# Refining a helical minibinder against a PepSY-like domain

The binder covered a surface of beta strands and neighboring loops, where aromatic side chains lay among polar and charged ones. That surface belonged to a beta-lactamase-inhibitor-like PepSY-like domain-containing protein from Chitinophagaceae. The 64-residue binder met it mainly through its third helix.

Target sequence: MKKFFLILFASLTTLLSNATETPNAVLKSFQSTFSGAREVRWNENGQYFKANFVLDGQHINAYYNIGGEMVALTRNMTLSQLPVMLQAELKNKAGKDNWITDIMEYTTDEGTTFYATMENADLKITLRSESNSEWMIHQKIEKI

Starting binder sequence: MSEQEERDQREIYLIVEAMRRAGGINEAATREAFRIARDNPDHLAFVIFLLDQHERELRRRAAQ

The predicted pose of the binder on its target:
């Protein structure tokens, strides 16, 4: 009897711990900013709390500190959603030898930066925007 | 390349290696990557890009 109650209590504590890991300040900040968000999922990533969600058909992540301040906002993008000059330059850098596989908008209170990946048979190449019209190679990773 | 640029490229390399050594993106790799990047906003952005890209890749595989 006593051992059974201890096991049940520990299991319930584990479930409650998971349910209470996202601070109320973070939840309130999210709700006030992103009413209409769907498929909301929360994770703790390092010292940040991340909301992964869909808003108006867009896949978005919002990163919060423990105090409920949003420190980064990311959005998956298509090529046509880029600022026109960045879109043109990315196509030029890819040429016919690389295909563009991923584009992300990264926003903080300091501004907006874009990241892109282009690939060929040998390399996965990450680019970071340096302006509204320039991409710079950030990292190259060899494929095995 | 300046000494700062070399340090930046080394930190980017260490972020990638932390994730590869852990056998992919997981909690331990994520904590180490954020630790390496904590004092550099550009490296923090790069860690976030890698995590979000990995998440998109997992969702694509699950939909197949």

All structures were computed, and each effect comes from a prediction model's interface score rather than a measurement. Each variant was built on, and compared with, the reference, meaning the best design so far.

## The aromatic and nonpolar surface

The first variant had methionine in place of the binder's Leu44, which was predicted to be tolerated. Both side chains packed against the target's loop residue Tyr48, so similar nonpolar groups apparently did the same job. Leucine stayed.

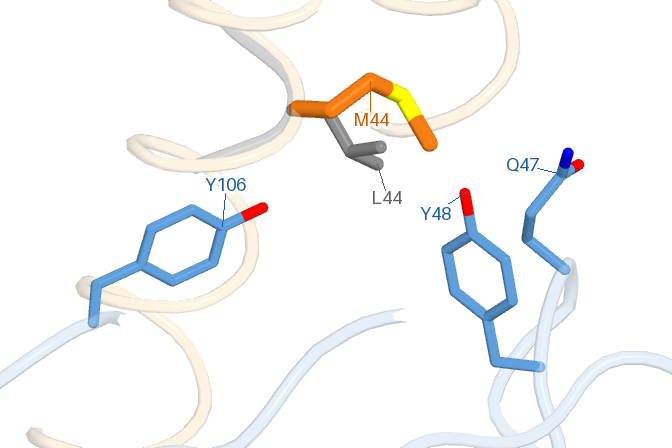
Methionine in place of Leu44 near target Gln47, Tyr48 and Tyr106, with the old side chain gray, the new one orange and target residues blue. Each close-up shows one of several predicted models, with close polar atoms joined by dashes; the discussion ignores those that don't recur across predictions.

Tyrosine in place of Phe49, midway along the third helix, gave stronger predicted binding. Phenylalanine had rested on the target's Met104, Tyr115 and Thr126. Tyrosine kept that packing and added hydrogen bonds to target Asp102 and Thr117, although binder Gln53 lost its own bond to Asp102. A ring tipped with a hydroxyl seemed to suit this boundary between nonpolar and polar surface. This variant became the reference.

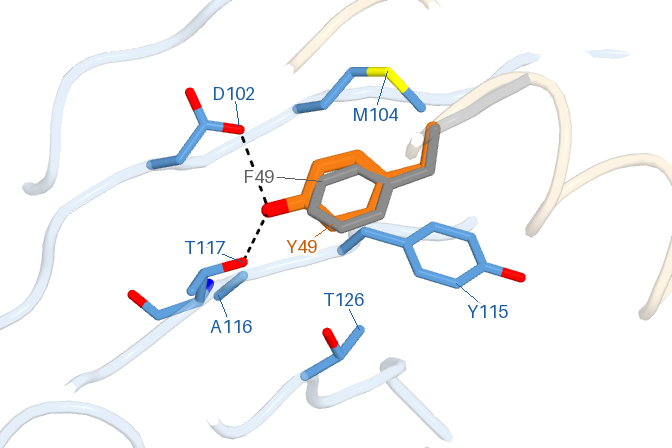
Tyrosine in place of Phe49, with target Asp102, Met104, Tyr115, Ala116, Thr117 and Thr126.

## Around the target's Asn76 and Asp102

Glutamate in place of the binder's Arg56, two helical turns further on, brought a predicted loss. Arginine had packed on the target's Asn76 and formed a salt bridge with Asp102. Glutamate hardly reached either, and its negative charge was probably unwelcome near the aspartate.

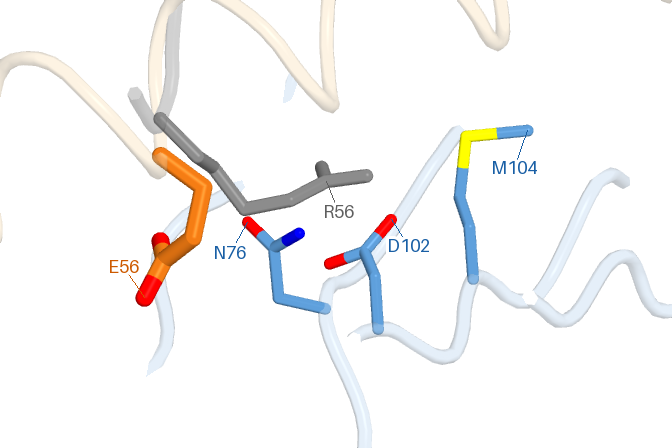
Glutamate in place of Arg56, with target Asn76, Asp102 and Met104.

With histidine in place of Arg56, the design was inferior by the score. Histidine kept the packing on target Asn76 and hydrogen-bonded to Asp102. However, it is shorter and usually neutral, and that bond evidently fell short of the salt bridge.

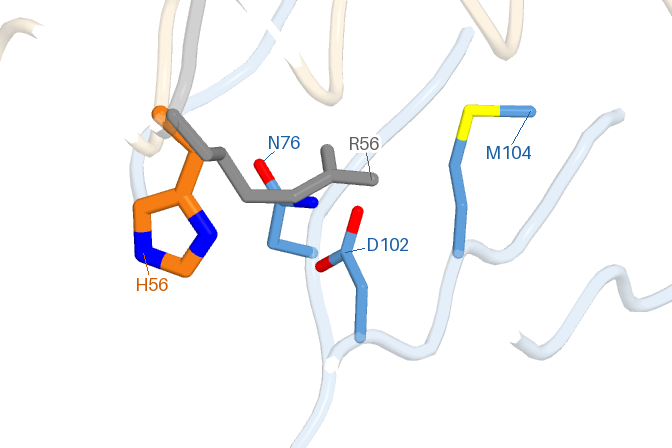
Histidine in place of Arg56, with target Asn76, Asp102 and Met104.

Asparagine in place of Arg56 weakened predicted binding. It hydrogen-bonded to target Asn76 and Asp102, while binder Arg60 took over the salt bridge and binder Tyr49 lost contacts with Asp102. A charge supplied from another position apparently could not restore the original arrangement, so Arg56 remained.

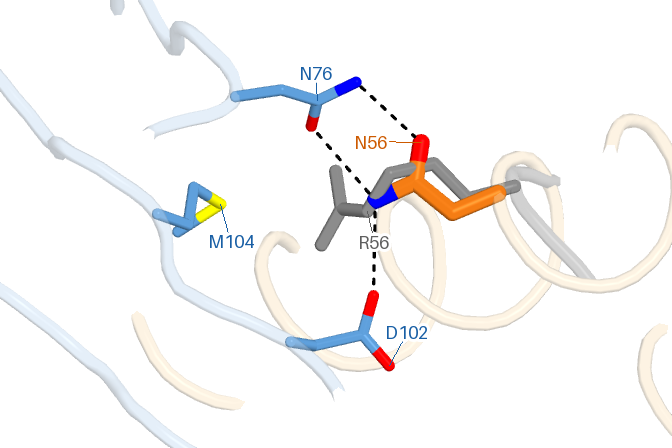
Asparagine in place of Arg56, with target Asn76, Asp102 and Met104.

## Near the start of the third helix

Leucine in place of the binder's Ala45 was predicted to destabilize the complex. Alanine had sat against the target's Tyr106 and Tyr115, whereas leucine touched Tyr106 and Thr108. Nearby residues gained packing, but binder Asp52 and Arg56 lost some. The added bulk may have altered how the helix lay on the strands, and alanine was kept.

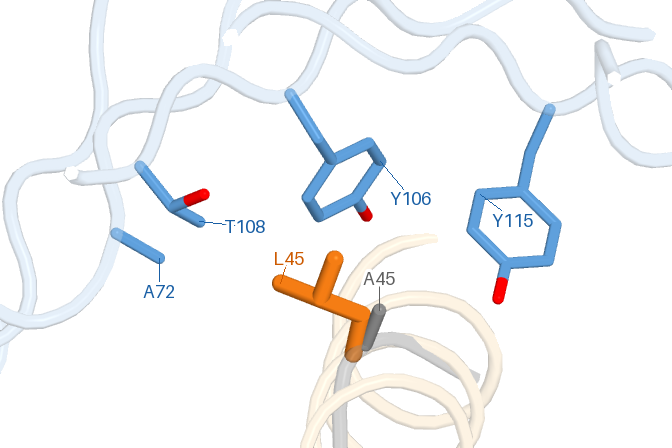
Leucine in place of Ala45, with target Ala72, Tyr106, Thr108 and Tyr115.

Putting leucine in place of the binder's Pro41 caused a large predicted loss. The variant could not be placed reliably on the target. Proline had only grazed target Tyr106, so its contacts did not explain the result. Its rigid backbone may have helped set up the helix, and it was retained.

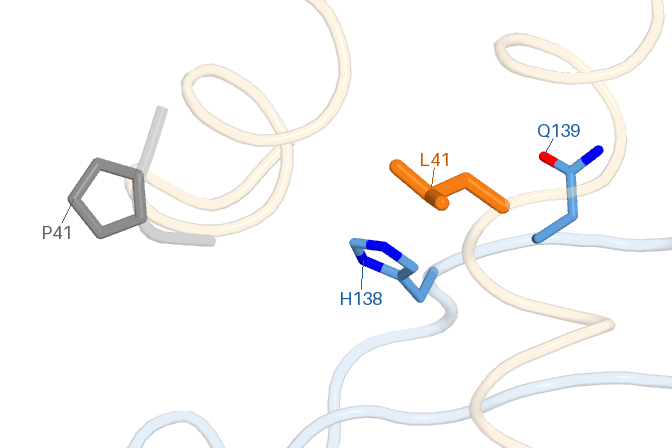
Leucine in place of Pro41, with the variant laid onto the earlier pose near target His138 and Gln139.

Tyrosine in place of the binder's Asp42 left the score about level. Aspartate had made a salt bridge with target Arg128 and a backbone hydrogen bond to Tyr115. Tyrosine instead packed on Arg128 and His138 and hydrogen-bonded to the latter. The exchange appeared roughly even, and the reference stood.

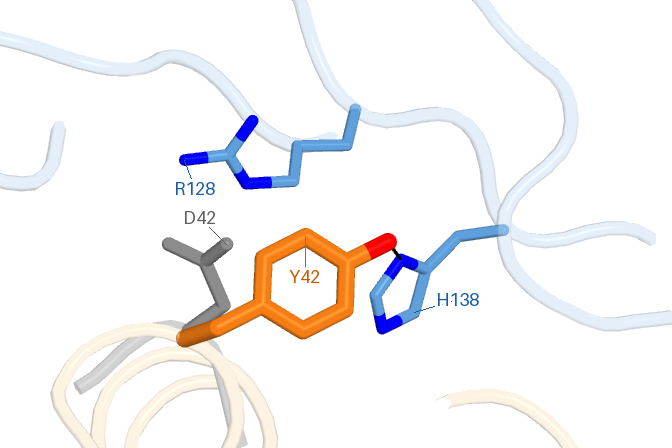
Tyrosine in place of Asp42, with target Arg128 and His138.

## Along the third helix

Alanine in place of the binder's Ile48 was predicted to be severely damaging. Both residues touched the target's Tyr63 and Tyr106, so the partners alone did not reveal the problem. A methyl group probably filled too little of the space beside those rings.

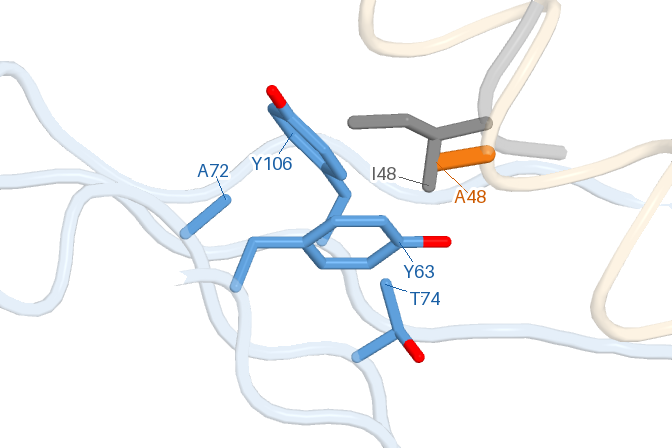
Alanine in place of Ile48, with target Tyr63, Ala72, Thr74 and Tyr106.

Threonine in place of the binder's Arg59 made little predicted difference. Near the end of the helix, neither side chain held a lasting contact with the target, which likely explained the indifference. The edit was not carried forward.

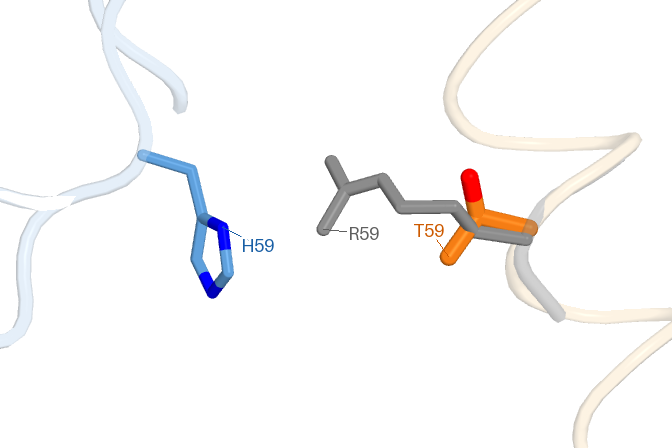
Threonine in place of Arg59, near target His59.

Predicted binding was far weaker with tryptophan in place of Ile48. The binder adopted a different pose, in which the new ring kept target Tyr63, left Tyr106 and lay against a stretch including Asn45, Tyr48 and Lys50. Tryptophan was probably too large for the original site. Together with the alanine variant, this suggested a narrow size preference, and isoleucine stayed.

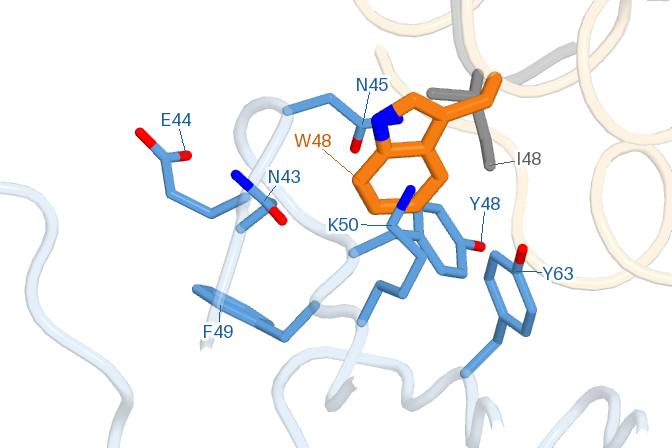
Tryptophan in place of Ile48, with the old binder laid onto the new pose beside target Asn43, Glu44, Asn45, Tyr48, Phe49, Lys50 and Tyr63.

A variant with tryptophan in place of Arg56 was far inferior by the score. The ring still packed on target Asn76 but offered Asp102 no charged partner. Every replacement tried here had lacked that salt bridge, and bulk may have deepened this loss.

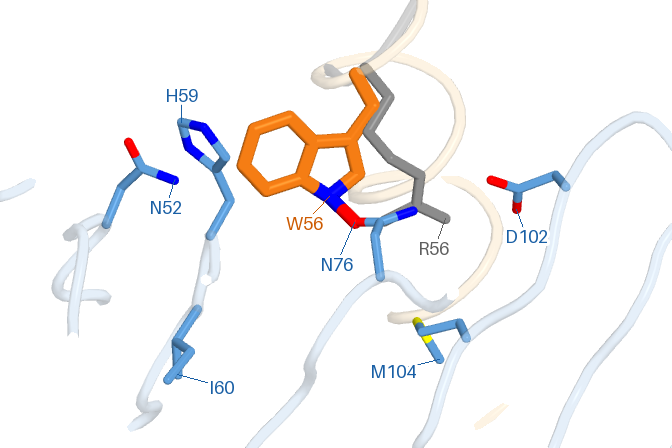
Tryptophan in place of Arg56, with target Asn52, His59, Ile60, Asn76, Asp102 and Met104.

## The polar patch around the target's Asn61

Glutamate in place of the binder's Asp52 produced a large predicted gain. Both acids hydrogen-bonded to the target's Asn61, Tyr63 and Thr74, but glutamate packed on Asn61 and Thr74 where aspartate had touched Met104. Its extra methylene may have let it reach the same partners with better geometry.

Contacts changed elsewhere too. Binder Tyr13 met target Ile141 and binder Arg31 formed a salt bridge with target Glu44, while some other contacts disappeared and binder Arg20 approached the like-charged target Lys124. The binder may therefore have settled slightly differently. This variant, carrying Tyr49 and Glu52, became the reference.

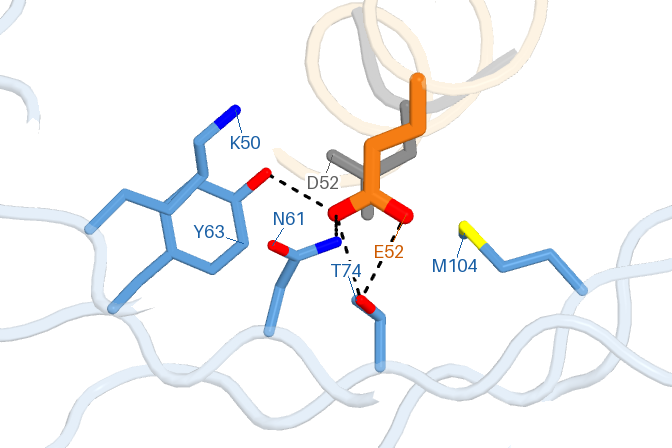
Glutamate in place of Asp52, with target Lys50, Asn61, Tyr63, Thr74 and Met104.

Isoleucine in place of Glu52 was predicted to destabilize the complex greatly. The pose shifted, and of glutamate's partners only target Thr74 remained in contact. A hydrocarbon side chain cannot accept hydrogen bonds, so it probably left this polar cluster unsatisfied. Glutamate was kept.

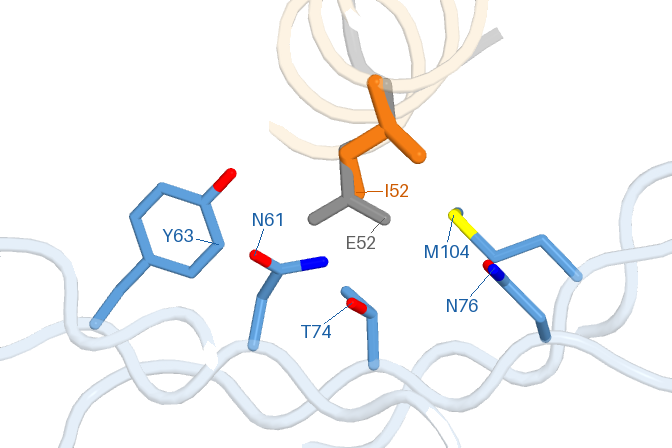
Isoleucine in place of Glu52, with target Asn61, Tyr63, Thr74, Asn76 and Met104.

Lysine in place of the binder's Glu55 made predicted binding much weaker. Glutamate had formed a salt bridge with the target's Lys50, whereas lysine found no stable partner and the binder moved. Turning attraction into repulsion was the likely cause, and the edit was dropped.

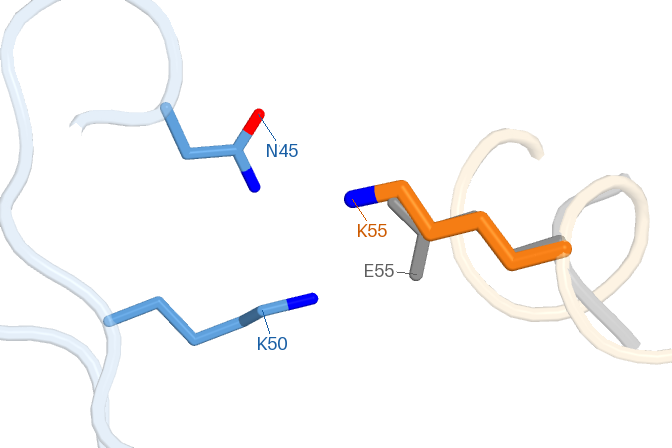
Lysine in place of Glu55, with target Asn45 and Lys50.

## The loop beside the second helix

Tyrosine in place of the binder's Phe34 was inferior by the score. Phenylalanine had packed on the target's Asn45 and Tyr48, while tyrosine touched Gln47 and Tyr48, and the first helix's contacts rearranged. Unlike at position 49, the added hydroxyl found no hydrogen bond to the target and may simply have displaced the ring. Phenylalanine stayed.

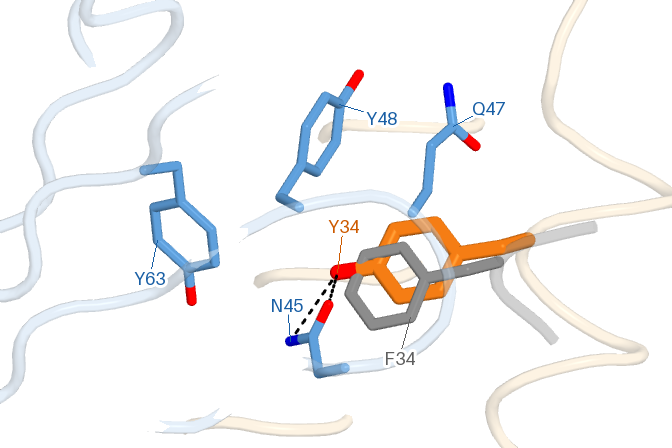
Tyrosine in place of Phe34, with target Asn45, Gln47, Tyr48 and Tyr63.

## The complete interface

The best design carried tyrosine in place of Phe49 and glutamate in place of Asp52. It was far superior to the start by the score, and its interface was predicted with confidence.

Final binder sequence: MSEQEERDQREIYLIVEAMRRAGGINEAATREAFRIARDNPDHLAFVIYLLEQHERELRRRAAQ

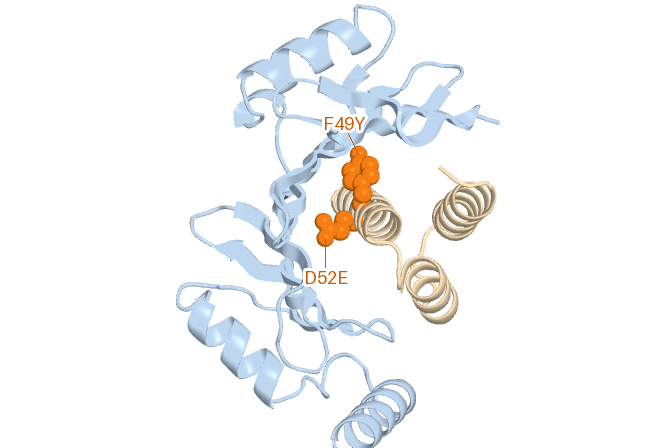
The final complex, with the target pale blue, the binder pale orange and the side chains that differ from the start as orange spheres.

Against this target, the predictions favored a third helix combining well-sized nonpolar groups with matched polar ones. Binder position 45 preferred small alanine, and position 48 preferred medium-sized isoleucine against target Tyr63 and Tyr106. Tyrosine at 49 supplied both packing and hydrogen bonds, while glutamate at 52 suited target Asn61, Tyr63 and Thr74. An acid at 55 complemented target Lys50, and arginine at 56 complemented target Asp102.

The predictions also favored keeping binder Pro41 and Phe34, while positions 42, 44 and 59 tolerated the replacements tried. They argued against extra bulk at 45, a much smaller or larger side chain at 48, a nonpolar residue at 52, and giving up the complementary charges at 55 and 56.